Substitutions in a minibinder against a Sphingopyxis DUF937 protein

Our target is a DUF937 domain-containing protein from an unclassified Sphingopyxis.

Target sequence: MAMVGMPAQAVAQICITRAEIAGMMGYAMPSVIEGVRNTCAAHLPGDAFLAGGAAAMIEGYRAVQAENWPVARAAFMKFGDRDGETDAAVMEQMPDELLQPLVEAMIPAMIEGEIKPGSCRDVDTLVASLAAMSPRQAGDFMAAILALTGDDKPGEKQRSPNVCAE

Starting minibinder: KKKSKREEREERMKKKFQKFMNKNPDVVEDQIEKFSSSTSSSEEEGEESEEKTREAMQYMYSVFMFLQIFIDEIIFP

Here is the predicted structure of the unmutated complex.
Amino acid sequence: MAMVGMPAQAVAQICITRAEIAGMMGYAMPSVIEGVRNTCAAHLPGDAFLAGGAAAMIEGYRAVQAENWPVARAAFMKFGDRDGETDAAVMEQMPDELLQPLVEAMIPAMIEGEIKPGSCRDVDTLVASLAAMSPRQAGDFMAAILALTGDDKPGEKQRSPNVCAE
Amino acid sequence: KKKSKREEREERMKKKFQKFMNKNPDVVEDQIEKFSSSTSSSEEEGEESEEKTREAMQYMYSVFMFLQIFIDEIIFP
Repeated sequence: MAMVGMPAQAVAQICITRAEIAGMMGYAMPSVIEGVRNTCAAHLPGDAFLAGGAAAMIEGYRAVQAENWPVARAAFMKFGDRDGETDAAVMEQMPDELLQPLVEAMIPAMIEGEIKPGSCRDVDTLVASLAAMSPRQAGDFMAAILALTGDDKPGEKQRSPNVCAE
Repeated sequence: KKKSKREEREERMKKKFQKFMNKNPDVVEDQIEKFSSSTSSSEEEGEESEEKTREAMQYMYSVFMFLQIFIDEIIFP
């Protein structure tokens, strides 16, 4: 009978802000699009966005990568504290000159492993829709979507931090 | 035959990281070279070179882990 302590056993977690999500997306997007293009180009017709228009999109995102890097770096380290399995102090000590080229190489490789070739037409449409926005607008849009959908399972084993309330 | 979910996830992560290294040996080699150069400017020592290689691999694995979580949870939620 001694079990009735009602626990708001809210796990104290670091949260990720919408600005941090937008910064990570702004930094990562050219690498993400490269990975998508590397996977999908052979599966798309010549008039697809990834076959032509994506190059200008990538260039636009690269123009703001340096601006987004400090926020993106700080946000990435929040993922390292999720399960207590990573050493954030080690990541904090990495110089930018080592970290940035590594991140830019790893992201396309990871994206290529996640995309099914049969999804390439839908992915092309999605990328084309994002290209109609500025990099800042696209980042804010993605952050809003994640805030609406990313924490809908109480007690679930989510490895990423929750989005901060406002 | 008693693998926890954490152990299975770690095993998959290590396999993914190994696959990345196998597909990108020039990136791995460049990172090791830059990492060693950033921490020393004097003559090369075989045993210290091996330790720096191990430290560079640890950095790369940590970055890989953080990014894989980002990809799995943010980009492909």

Every structure and effect on binding here is a computed prediction, plausible perhaps, but never measured.

We begin with Gln31Phe, in the binder's second helix. Gln31 rests against the target's Leu102 and hydrogen-bonds to the backbone of its Leu98. The substitution is predicted to be beneficial, and this mutant becomes the working design. Phe31 keeps the Leu102 contact, while the hydrogen bond goes, as do the binder's contacts with target Arg159. An aromatic ring probably suits this leucine surface better than a polar amide does.

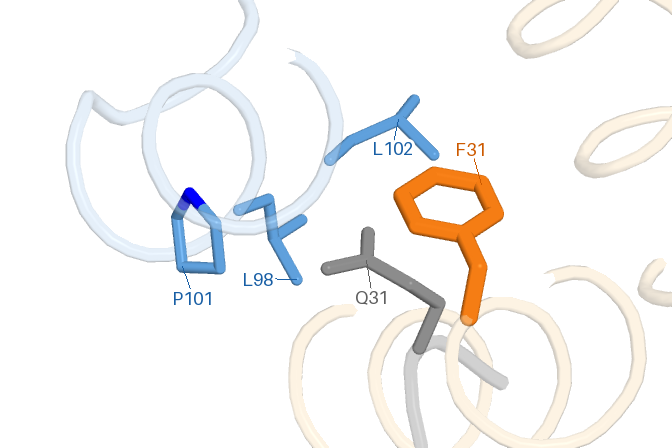
Gln31Phe near target Leu98, Pro101 and Leu102, with the old side chain gray, the new one orange and target residues blue. In every panel, a dashed line is a polar contact in that particular model; only those that persist from model to model count as bonds in the text.

Next comes Glu10Asn, in the first helix, where the glutamate lies against a like charge, the target's Glu85. The predicted effect is neutral, so we keep Glu10. Asn10 finds no lasting partner, and any repulsion it relieves seems to matter little.

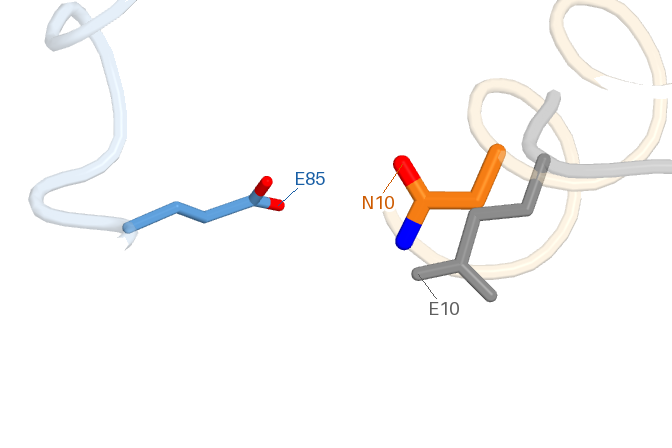
Glu10Asn beside target Glu85.

Tyr59His takes us to the third helix, where the tyrosine touches the target's Met91, Met94, Leu99 and Leu102. This is predicted to be neutral, and Tyr59 stays. The histidine meets only target Val90 and Met94, suggesting that the leucine contacts are dispensable for this position.

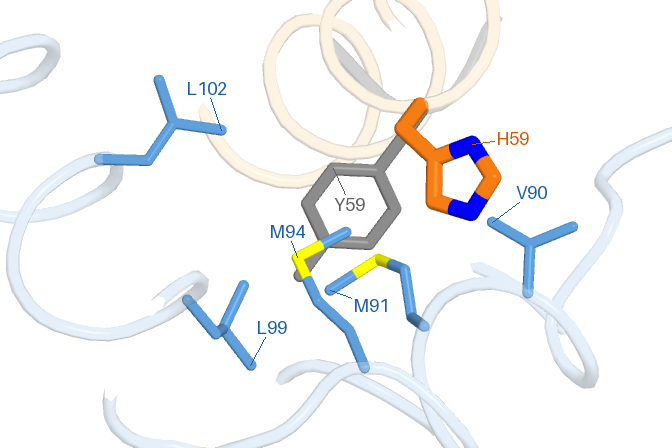
Tyr59His among target Val90, Met91, Met94, Leu99 and Leu102.

Glu10Asp shortens the acid that sits against target Glu85. The prediction is neutral, and we move on without it. Asp10 also loses steady contact with the target, so neither the charge nor the length seems important here.

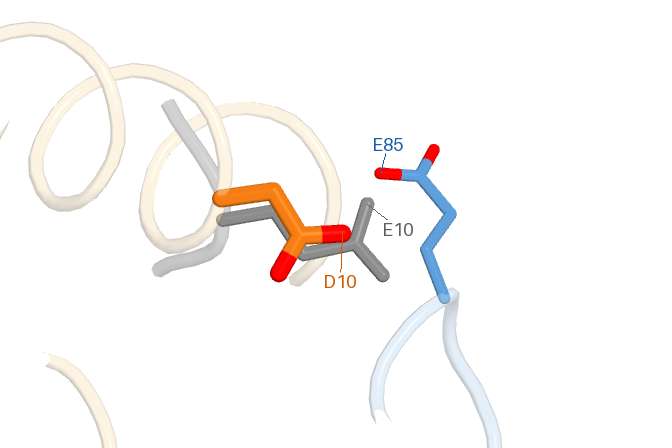
Glu10Asp next to target Glu85.

Thr39Glu changes a binder loop residue that just grazes the target's Leu98. It is predicted to be neutral and is set aside. Glu39 makes no consistent contact, probably because it lies at the margin of the interface.

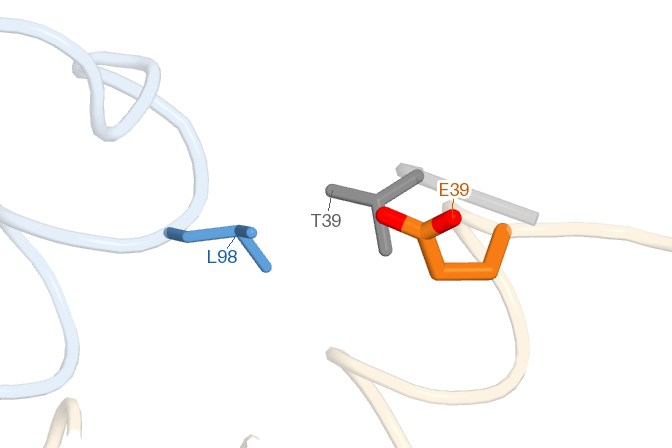
Thr39Glu near target Leu98.

With Met65Glu, we replace a third-helix methionine that leans on target Glu85. The mutant comes out neutral in the prediction, leaving the working design unchanged. Glu65 lies near another acid, the target's Asp87, and the contacts do not explain why this is tolerated.

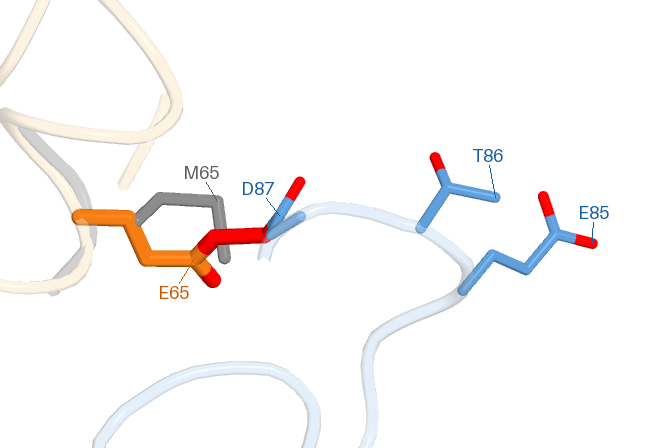
Met65Glu alongside target Glu85, Thr86 and Asp87.

Now take Glu73Asn, late in the third helix, where the glutamate forms a salt bridge with target Arg82. Its predicted effect is neutral, and Glu73 remains. Asn73 touches the target's Ser160 instead. The bridge has vanished in every neutral mutant so far, so it probably contributes little.

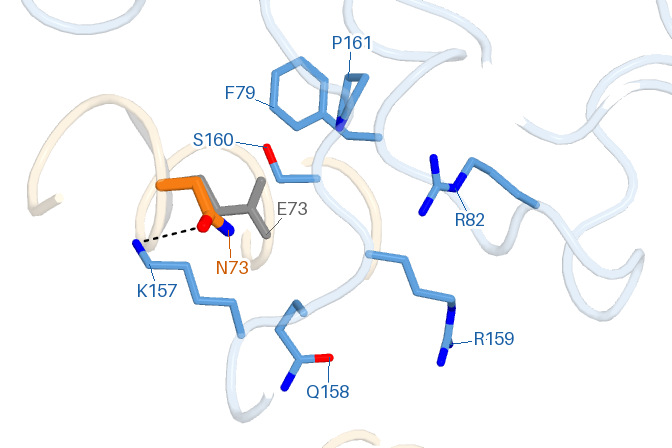
Glu73Asn with target Phe79, Arg82 and the stretch from Lys157 to Pro161.

Ser38Phe/Tyr59Phe alters two helices at once. Binder Ser38 touches target Leu98, while Tyr59 lies against Met91, Met94, Leu99 and Leu102. Together they are predicted to be neutral, and neither is kept. Phe38 spreads over the target's Met94, Pro95 and Leu98, and Phe59 trades Leu102 for Val90. Binder Phe20, Met60 and Ser62 each lose a methionine contact, so gains and losses may cancel.

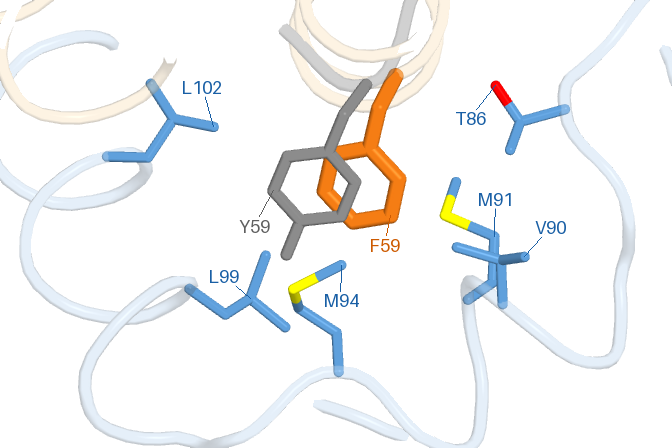
The Tyr59Phe substitution amid target Thr86, Val90, Met91, Met94, Leu99 and Leu102.

Consider Met60Asn/Phe64Leu, a turn apart on the third helix. Met60 contacts the target's Leu102 and Met106, and Phe64 contacts its Met110. This pair is predicted to be strongly deleterious, and we discard it. The mutant cannot be placed on the target with any confidence, so we have no new contacts to read. A polar amide and a smaller side chain may leave this hydrophobic patch poorly covered, though we cannot separate their effects.

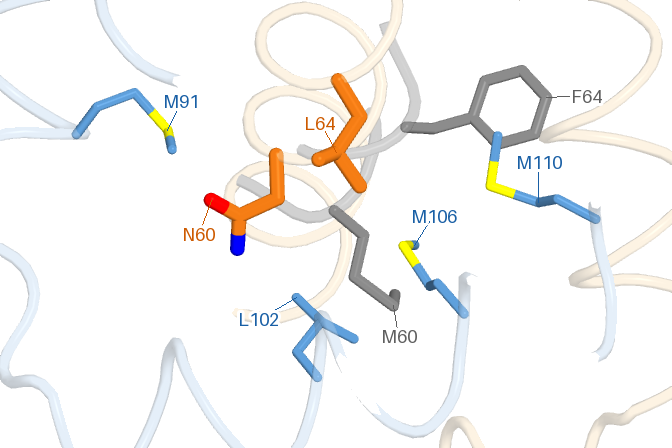
Met60Asn/Phe64Leu laid onto the working design's pose, with target Met91, Leu102, Met106 and Met110.

In Phe31Val/Glu73Val, we replace the ring on target Leu102 and the acid paired with target Arg82. The prediction is strongly deleterious, so the working design stands. Val31 still touches Leu102, and Val73 meets the target's Ser160. Since asparagine was tolerated at 73, lost bulk at 31 is the likelier cause. But valine also favors helices poorly, and that could matter at either site.

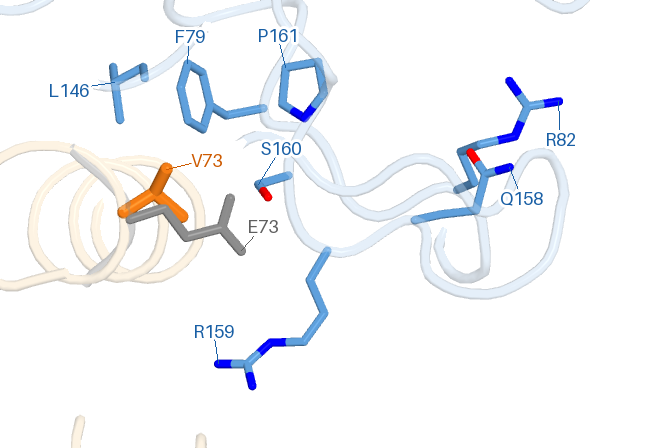
The Glu73Val substitution near target Phe79, Arg82, Leu146 and Gln158 through Pro161.

Phe31Tyr/Phe66His exchanges two rings. Binder Phe31 touches target Leu102, and Phe66, in the third helix, sits among the target's Phe76, Phe79, Met91 and Val103. The combination is predicted to be beneficial, and we carry both forward as the working design. Tyr31 reaches target Met94 as well as Leu102. His66 hydrogen-bonds to the backbone of target Met77 and touches Gly80, Ala88 and Met91. Meanwhile, binder Tyr59 gains a hydrogen bond to target Gln93. Rings that also offer polar groups may suit these sites, but neither substitution can be credited alone.

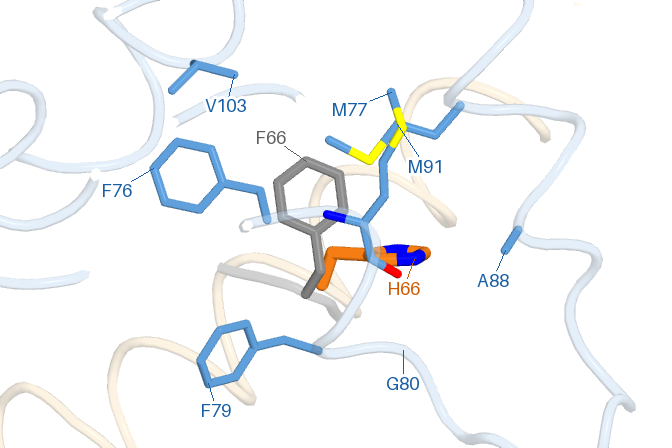
The Phe66His substitution surrounded by target Phe76, Met77, Phe79, Gly80, Ala88, Met91 and Val103.

Gln58Leu/Gln68Met makes two third-helix residues hydrophobic. Gln58 only brushes target Val90, whereas Gln68 lies on target Met110 and hydrogen-bonds to Glu114. A strongly deleterious effect is predicted, and both glutamines stay. The binder adopts a different pose, with Leu58 lacking a stable partner and Met68 retaining only the Met110 contact. The lost hydrogen bond may have helped position the helix, although Leu58 could also be responsible.

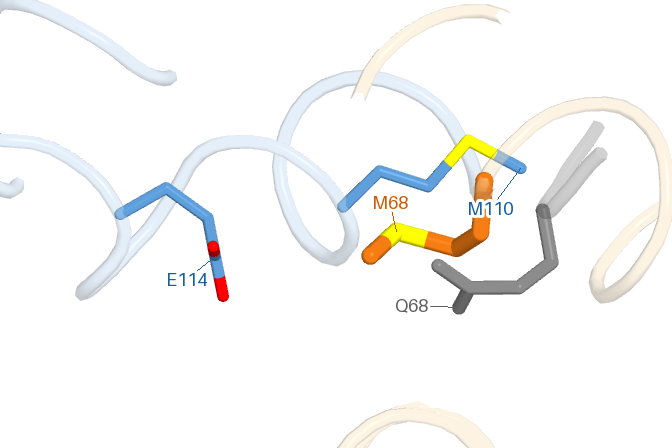
The Gln68Met substitution by target Met110 and Glu114.

We turn to Asn24His, in the loop after the first helix, where the asparagine makes glancing contact with target Ala109. It is predicted to be neutral and is not adopted. His24 rests on Ala109 and hydrogen-bonds to its backbone. Perhaps a bond at this edge merely replaces one to water.

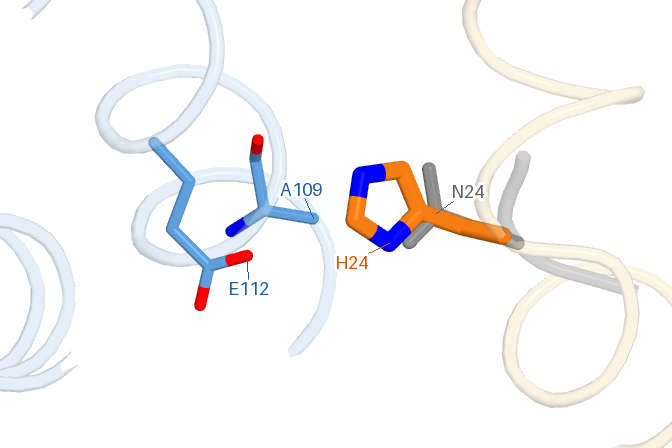
Asn24His near target Ala109 and Glu112.

Tyr59Phe, by itself, removes the hydroxyl from a ring that now touches target Val90 and Met94 and hydrogen-bonds to Gln93. This time the prediction is deleterious, and we retain the tyrosine. Phe59 contacts the target's Met91, Met94, Leu99 and Leu102, but the hydrogen bond is gone, and binder Ser62 loses touch with target Val90. Our earlier substitutions at 59 had no Gln93 bond to lose, which may explain their tolerance.

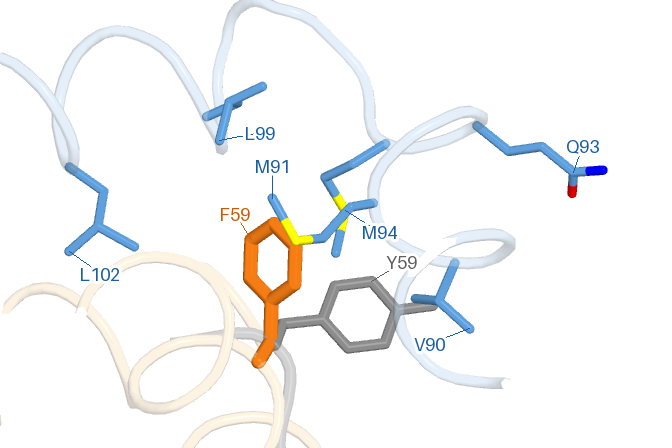
Tyr59Phe with target Val90, Met91, Gln93, Met94, Leu99 and Leu102.

Tyr59Phe/Ile74Val changes that same Gln93 partner and trims a third-helix isoleucine touching target Phe79 and Leu146. The pair is predicted to be deleterious and is dropped. Phe59 stays on target Val90 and Met94 without the hydrogen bond, while Val74 reaches only Phe79. Given the previous mutant, the missing hydroxyl could account for this.

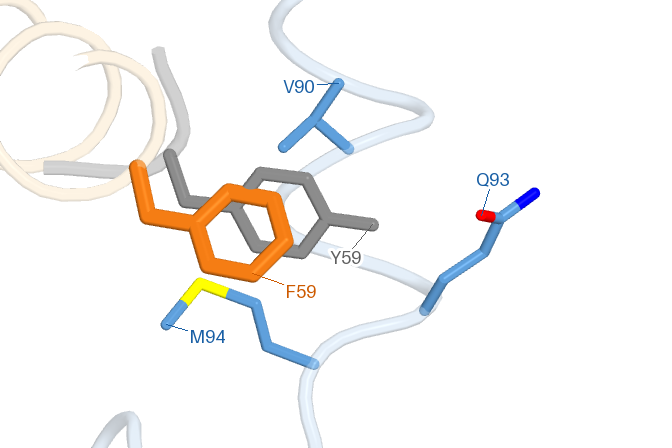
The Tyr59Phe substitution beside target Val90, Gln93 and Met94.

Ile74Val alone shortens the side chain that contacts target Phe79 and Leu146. Here the predicted effect is neutral, and we keep Ile74. Val74 again touches only Phe79, so the Leu146 contact appears expendable, and Tyr59Phe probably explains the double mutant's decline.

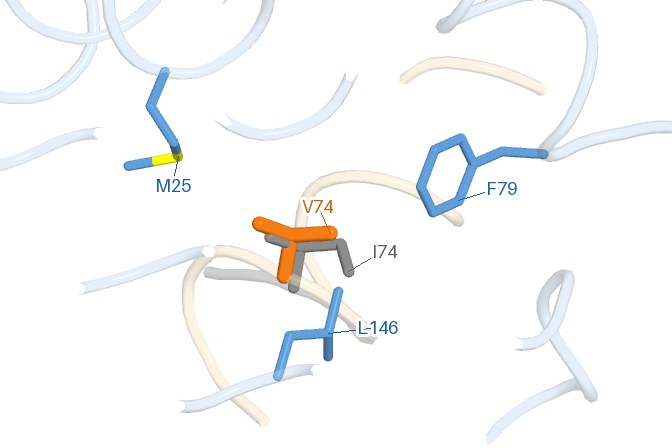
Ile74Val near target Met25, Phe79 and Leu146.

The best design overall is therefore Gln31Tyr/Phe66His relative to the start. It is predicted to bind better than the starting minibinder, with a confidently modelled interface.

Final sequence: KKKSKREEREERMKKKFQKFMNKNPDVVEDYIEKFSSSTSSSEEEGEESEEKTREAMQYMYSVFMHLQIFIDEIIFP

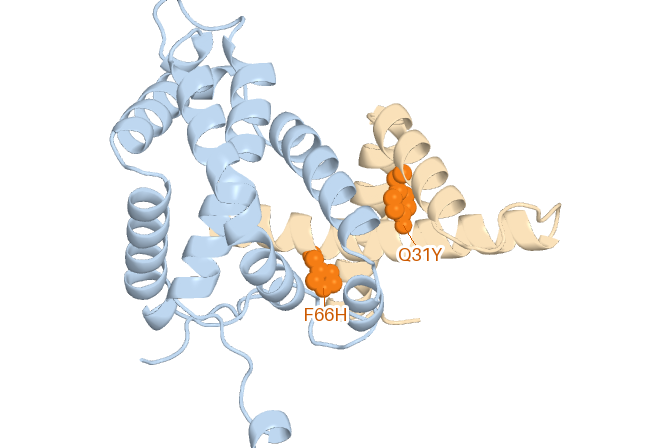
The whole final complex, with the target pale blue, the binder pale orange and side chains that differ from the start as orange spheres.

So what does this target want? The predictions favor a hydrophobic third helix against its methionine-rich surface. Binder Met60, Val63, Phe64 and Leu67 cover the patch around target Leu102, Met106 and Met110, joined by Phe20 from the first helix. Binder Phe70 and Ile71 extend the coverage to target Phe79 and Ile111. Of these binder residues, only 60 and 64 were varied, and only together.

Around that core, the predictions favor a large aromatic at binder position 31 and a few well-placed polar groups. These are Tyr59 toward target Gln93 and, less certainly, His66 toward the Met77 backbone and Gln68 toward Glu114. Binder positions 10, 24, 39, 65, 73 and 74 tolerate the single substitutions tried, without predicted gain. The predictions argue against shrinking 31, trading the bulky hydrophobic pair at 60 and 64 for smaller or polar residues, making 58 and 68 hydrophobic together, or removing the Tyr59 hydroxyl once it has a partner.